Researcher: The target is a PF11845 family protein from Bacteriovorax sp. Seq25_V, possibly just one domain of it.

Target sequence: MINLKDLGGLMKKITIIALLIHTTSTMAIEDAKALQAVKKLGMELKAKLSAGMKKSPTEALETCHLEASTITNSHTNAEIKIGRVSAKNRNPNNMPKKWMENYISDFQTKKIKSPYIAVDIDSKHRGLLMPIATMPMCLKCHGDNIEADLYKEITKRYPNDKATGFKTGDIRGYFWAEYEK

Starting nanobody, numbered sequentially along the chain: QVQLQESGGGLVQAGGSLRLSCAASGRISSNYVMGWFRQAPGKEREFVATIDRDGDYTYYTDSVKGRFTISRDNAKNTVYLQMNSLKPDDTAVYYCAALDFPLGLPDRPDYYDYWGQGTQVTVSS

Computed backbone of the complex, before any changes:
Amino acid sequence: MINLKDLGGLMKKITIIALLIHTTSTMAIEDAKALQAVKKLGMELKAKLSAGMKKSPTEALETCHLEASTITNSHTNAEIKIGRVSAKNRNPNNMPKKWMENYISDFQTKKIKSPYIAVDIDSKHRGLLMPIATMPMCLKCHGDNIEADLYKEITKRYPNDKATGFKTGDIRGYFWAEYEK
Amino acid sequence: QVQLQESGGGLVQAGGSLRLSCAASGRISSNYVMGWFRQAPGKEREFVATIDRDGDYTYYTDSVKGRFTISRDNAKNTVYLQMNSLKPDDTAVYYCAALDFPLGLPDRPDYYDYWGQGTQVTVSS
């Protein structure tokens, strides 16, 4: 005959295990949604910039100046905030947030091997940070040898621009997401 | 979900050429960023080359610039690595990789979601 104490203890253990499994699955789902959202933003921005670059570097700059913030904002909603940051920012609204600073340093020094991080930023929220590579097409506006007329247009739109001197393969910036646990 | 199969490896004398192929199959293979990596015995897997999803932009590690050319044929879902002026130091297993994110770090293998089984390239001195 099964002891009632043993049955009660077994039921408590099963309940605890089920709760832990459920909680872990929920957090992994939210991290996966955030990653998907960041990747979707990246694909849309790259497509718009590529289309502008096929016309001219000035058209790509106009896309970046006028459209990139609108495109980025269209991916933000009540469940998830999404944006871009850089330590060498062109747009001053892209300055890193405080919670990102040590992770940005760790990405730059290659202490972080993973393609992104997702971490707790406070008791209710998680943050995701994903590096953005400098690709060859980026160098026309972000390199160390920018055509003079294009550079004039950059400085006209971004008087305090810091987003030059990159090489292909450098981390140009970061996508981020903030979302509830 | 995405499957990658390399071919074209083999034995070649120094100064020779080989062309590697990577056939991609699966649901979204034609839209991925594609890359080549290599791993010599006792060394870490290293980046070789990447090509964006449209084929417009390529990126190479310094040691292969001017000798290797990555290309893709999206109608055939195939990526190529033309390897010229081969050196004994190019001896490695070569891996094809795919990434569903066009702005990821191309020299970081951890960014790539899908991998082939590899093909051996051996360059004799």

Modeller: Every structure and every change in binding here comes from prediction, not measurement.

Researcher: Is predicted binding gained or reduced with D100Y?

Modeller: Greatly reduced. D100, in the binder's CDR3 loop, only grazes the target's K39, and with tyrosine there the complex cannot be placed reliably. Losing a negative charge near that lysine may matter, as may the added bulk. The starting design remains the reference.

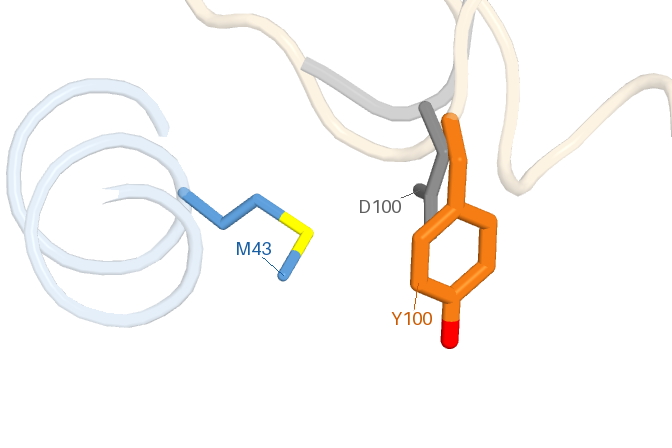
D100Y laid onto the earlier design's pose near target M43, with the old side chain gray, the new one orange and target residues blue. Each close-up shows one of several predicted models, with close polar atoms joined by dashes; the text goes by what most predictions agree on, which may be fewer bonds.

Researcher: Good or bad for predicted binding: G104D?

Modeller: Very bad. G104 in CDR3 lightly touches the target's A133, and the aspartate variant has no dependable pose. Glycine fits tight spaces and allows unusual backbone angles, so a charged side chain may be hard to accommodate beside this target strand. The reference stands.

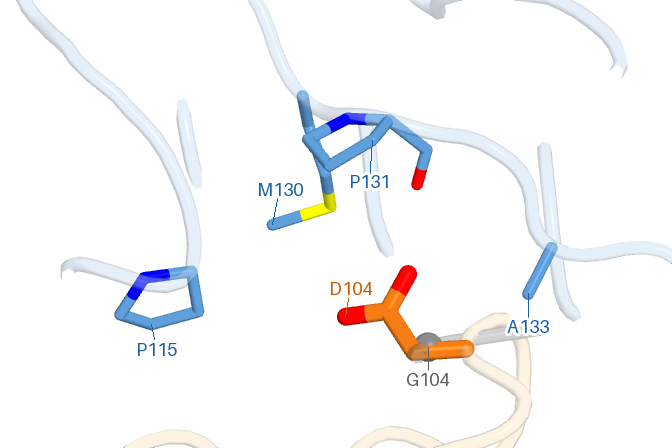
G104D with target P115, M130, P131 and A133.

Researcher: Is the L103I+Y111L variant worth pursuing for binding?

Modeller: No, it is predicted to bind far worse. Both positions are in CDR3. L103 rests against the target's G42, K46, I132 and F175 and forms a backbone hydrogen bond with A133, while Y111 covers target S114, P115 and P131. With one side chain rebranched and the other stripped of its ring, no trustworthy pose emerges. Either edit could be responsible, and neither is kept.

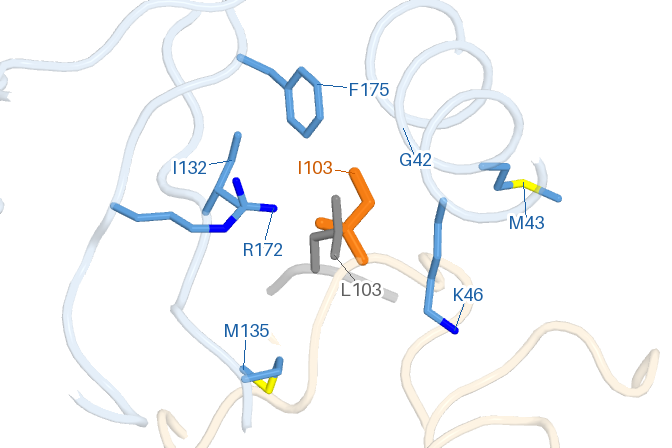
The L103I edit with target G42, M43, K46, I132, M135, R172 and F175.

Researcher: Hypothetically, would R53Q make this binder worse at binding the target or better?

Modeller: Neither, by the prediction. R53 in CDR2 has no lasting contact with the target, and glutamine merely brushes the target's K46. Removing the positive charge seems to achieve little by itself, so the reference keeps its arginine.

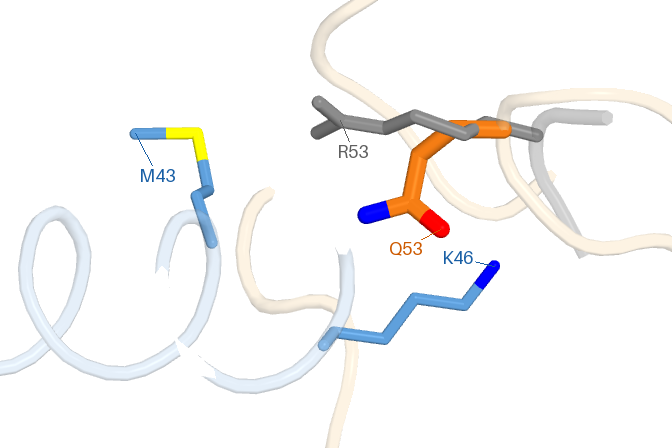
R53Q with target M43 and K46.

Researcher: Predict the direction in which D100W shifts affinity for the target.

Modeller: Downward; affinity likely drops. The aspartate's faint contact with target K39 gives way to an uncertain pose. Both aromatic replacements fare poorly, which suggests that a neutral ring is a poor match here. Size alone cannot explain it, since the larger tryptophan costs less than tyrosine. The reference is unchanged.

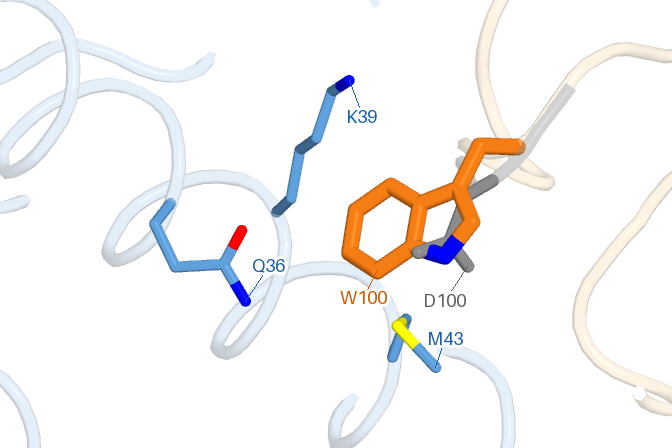
D100W with target Q36, K39 and M43.

Researcher: Tell me whether the F101Q variant gains or loses predicted affinity for the target.

Modeller: It loses a great deal. F101 in CDR3 lies against K39 and G42 on a target helix and M130 and F175 on its strands. With glutamine, the model finds no convincing arrangement. A flexible polar side chain probably cannot replace a flat hydrophobic ring in that site. F101 stays.

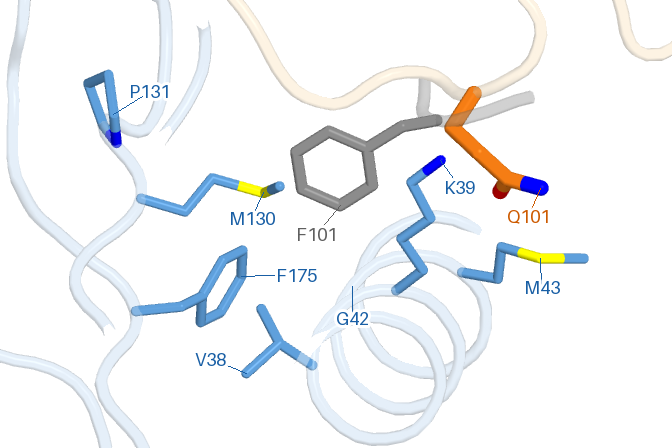
F101Q with target V38, K39, G42, M43, M130, P131 and F175.

Researcher: With G104T, is modelled binding gained or reduced?

Modeller: Reduced, though less severely than with aspartate. The glycine's light touch on target A133 again gives way to an unreliable pose. Since even a small neutral side chain hurts, the position probably needs glycine's compactness or backbone freedom. The reference holds.

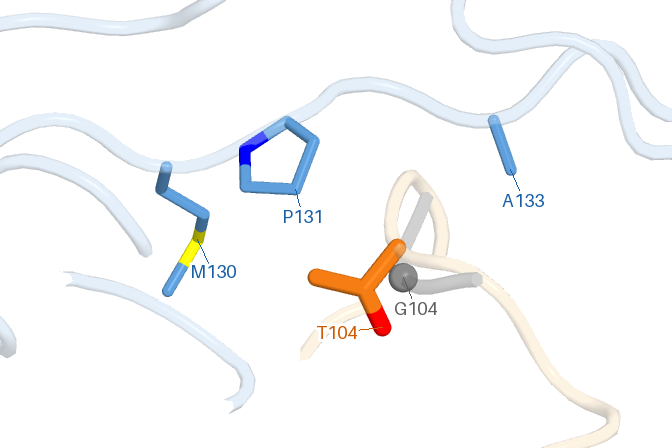
G104T with target M130, P131 and A133.

Researcher: Is R53D good or bad for binding in the prediction?

Modeller: Good. Where arginine had no stable partner, D53 forms a salt bridge with the target's K46, and the binder's neighbouring D54 gains a bridge to the same lysine. Neutral glutamine made little difference here, so the benefit likely comes from adding a negative charge. This design becomes the reference.

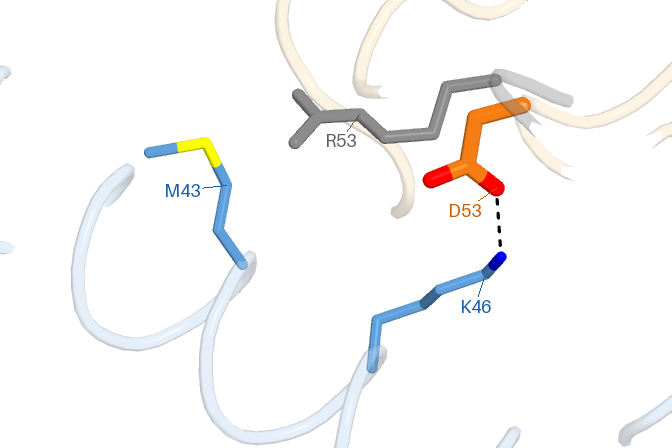
R53D with target M43 and K46.

Researcher: For binding, is the P106F variant worth pursuing?

Modeller: Yes, it is expected to bind better. P106 in CDR3 leans on the target's M135. Phenylalanine keeps that contact and extends to A133 and to T168 and G169 in a target loop. The broad ring probably covers surface that proline cannot reach. P106F joins R53D in the new reference.

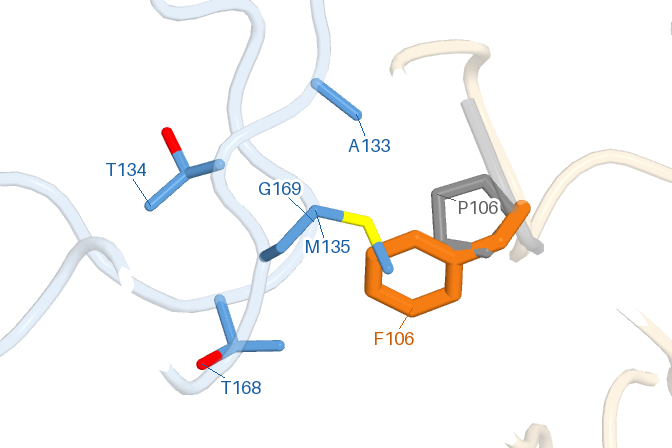
P106F with target A133, T134, M135, T168 and G169.

Researcher: Would Y57W+D100E, hypothetically, make the binder worse or better at binding?

Modeller: Better, according to the model. In the reference, Y57 in CDR2 sits against target M137, whereas tryptophan lies on M135 and P136. D100 by now makes a backbone hydrogen bond to target K39, and the longer glutamate forms a salt bridge with that lysine instead. The binder's L103 also picks up target M135. Both the broader ring and the charge pairing could help, but their shares cannot be separated. Both edits enter the reference.

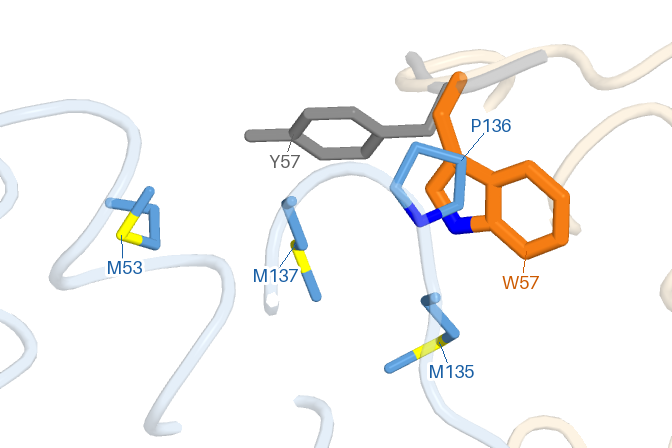
The Y57W edit with target M53, M135, P136 and M137.

Researcher: In which direction do you predict L103D shifts affinity?

Modeller: Sharply downward. Aspartate keeps the backbone hydrogen bond to target A133 and the contact with I132, but lets go of G42, K46, M135 and F175. The binder's F101 also loses target G42, and its D110 loses target K113. A short, charged side chain appears ill-suited to this largely nonpolar site, even with K46 nearby. The reference keeps leucine.

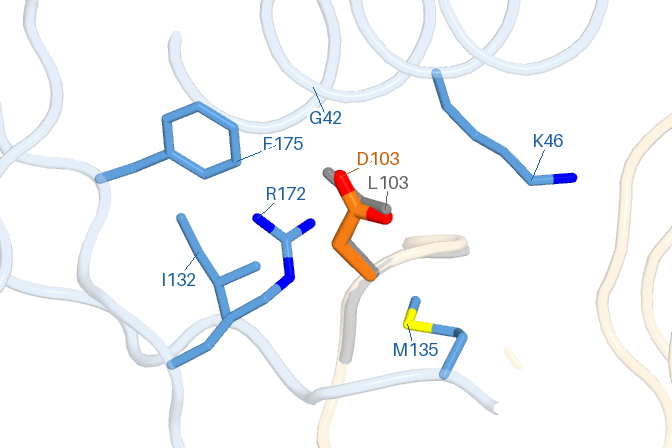
L103D with target G42, K46, I132, M135, R172 and F175.

Researcher: Does the L103Y variant gain or lose affinity in the model?

Modeller: It loses affinity. Yet tyrosine retains all of leucine's target partners and adds a hydrogen bond to the backbone of K46, while the binder's F101 gains target V38. The contacts don't explain the loss, though the ring may fit less comfortably than leucine. The edit is dropped.

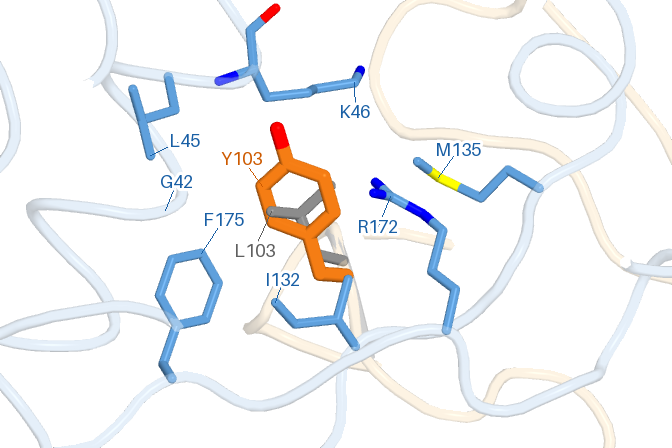
L103Y with target G42, L45, K46, I132, M135, R172 and F175.

Researcher: Is binding expected to be gained or reduced with W57I?

Modeller: Reduced. Tryptophan covers target M135 and P136, while isoleucine shifts to P136 and M137. The binder's Y59 gains P136, but its L103 loses M135. This suggests that a large ring helps the binder close around M135, although it doesn't establish tryptophan's advantage over the original tyrosine. W57 stays in the reference.

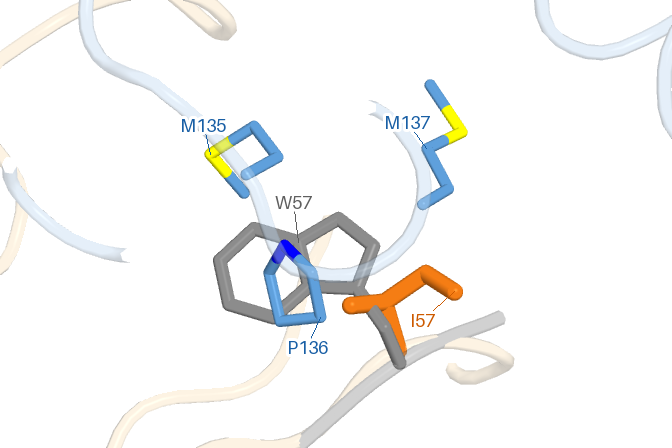
W57I with target M135, P136 and M137.

Researcher: Good or bad for modelled binding: D54E?

Modeller: Neither good nor bad. In the current reference, D54 in CDR2 only skims the target's K46. Glutamate reaches the target's K54 and forms a salt bridge. An exposed charge pair competes with water, which may be why it brings no clear benefit. The reference keeps D54.

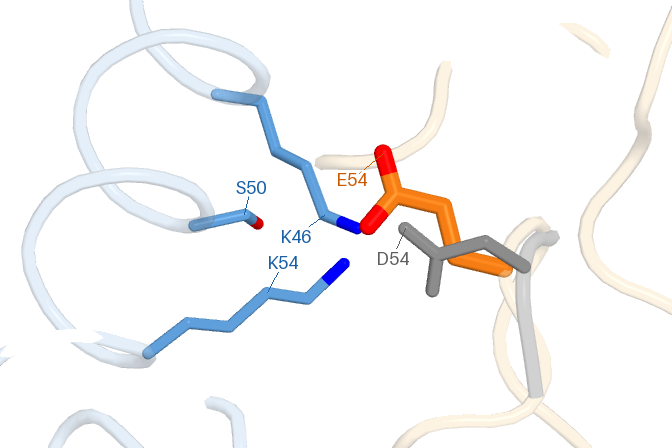
D54E with target K46, S50 and K54.

Researcher: Is F101L worth pursuing for binding?

Modeller: No, predicted binding is weaker. Leucine holds on to target K39 and M130 and adds P115, but gives up G42 and F175. The binder's P102 also loses target K46. Leucine is less damaging than glutamine was in the starting design, so hydrophobicity probably helps, with the ring needed to span the site fully. The reference is unchanged.

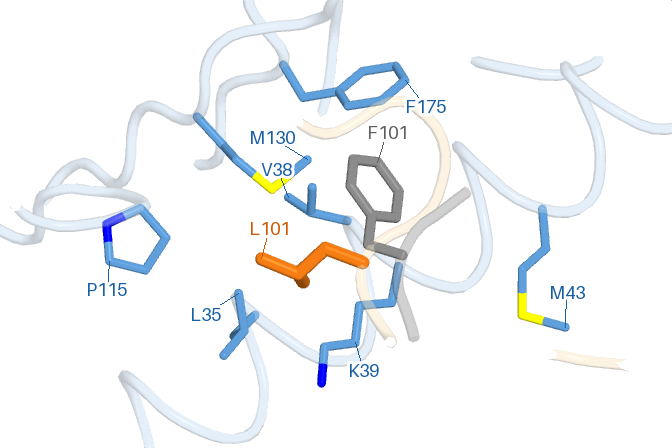
F101L with target L35, V38, K39, M43, P115, M130 and F175.

Researcher: Hypothetically, does L103H make binding to the target worse or better?

Modeller: Far worse, in the prediction. Histidine still meets target G42, K46, I132 and F175, keeps the backbone bond to A133, and adds a hydrogen bond to the backbone of G42. It loses M135. Taken with aspartate and tyrosine, this suggests that the site prefers leucine's nonpolar shape and that an extra hydrogen bond doesn't compensate. L103 stays.

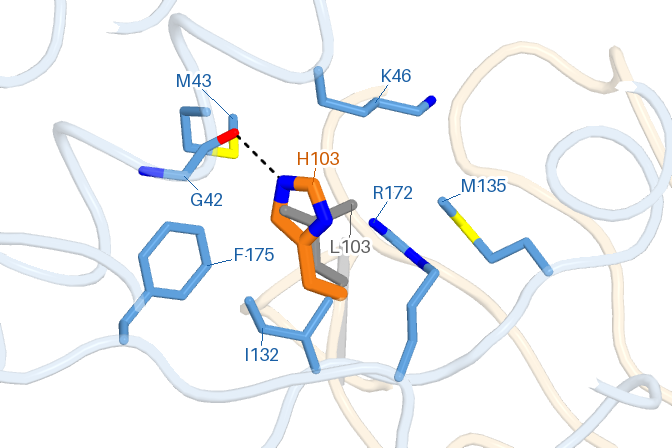
L103H with target G42, M43, K46, I132, M135, R172 and F175.

Researcher: Predict which way L105Y shifts affinity for the target.

Modeller: Downward; affinity likely drops steeply. L105 in CDR3 nestles among the target's P131, A133 and I171, and the tyrosine variant cannot be positioned with confidence. The longer, rigid side chain and its hydroxyl may not fit that nonpolar patch. The reference stands.

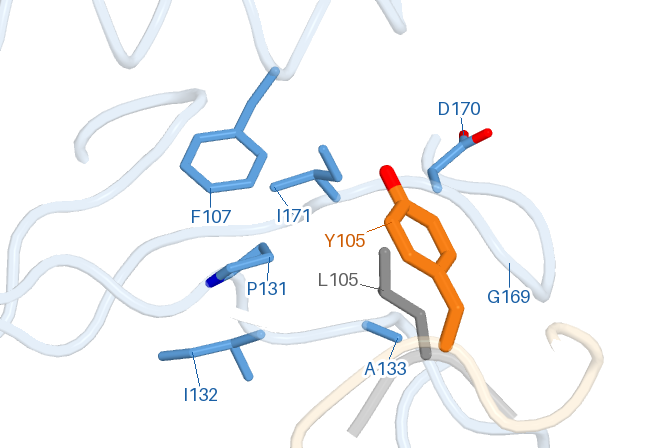
L105Y with target F107, P131, I132, A133, G169, D170 and I171.

Researcher: Which design comes out best overall?

Modeller: The one carrying R53D+Y57W+D100E+P106F. It is predicted to bind far better than the starting design, with moderate confidence in the modelled interface.

Its sequence is: QVQLQESGGGLVQAGGSLRLSCAASGRISSNYVMGWFRQAPGKEREFVATIDDDGDWTYYTDSVKGRFTISRDNAKNTVYLQMNSLKPDDTAVYYCAALEFPLGLFDRPDYYDYWGQGTQVTVSS

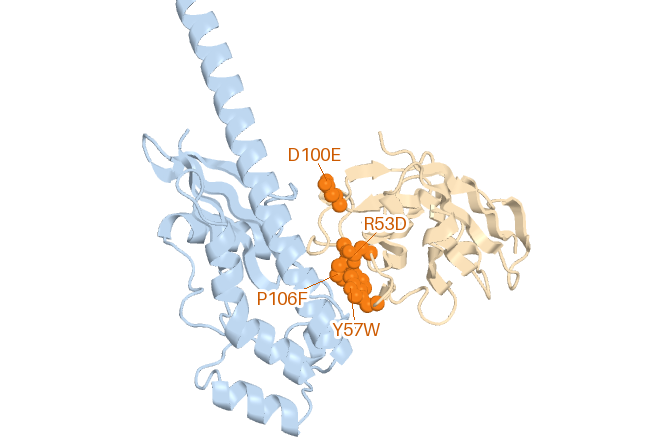
The whole final complex, with the target pale blue, the binder pale orange and side chains that differ from the start shown as orange spheres.

Researcher: What does this target want from a binder?

Modeller: The predictions favor a closely fitted, hydrophobic CDR3. That means an aromatic ring at F101 against target M130 and F175, leucine at 103 against I132 and F175 with its backbone bonded to A133, glycine at 104, and leucine at 105 against P131 and I171. Large rings suit binder positions 106 and 57, both touching target M135. The binder's P102, Y59, D110 and Y111 add further contacts, though none is tested alone.

Around that core, the predictions favor acidic side chains facing the target's lysines. In the best design, the binder's D52 and D53 pair with K46, and E100 pairs with K39, although E100's own contribution is not isolated.

They argue against aromatic rings at binder position 100, polar or aromatic replacements at 103, a side chain at 104, tyrosine at 105, and giving up the rings at 57 or 101. A new hydrogen bond or salt bridge does not guarantee better predicted binding, and in the core, nonpolar fit appears to matter more.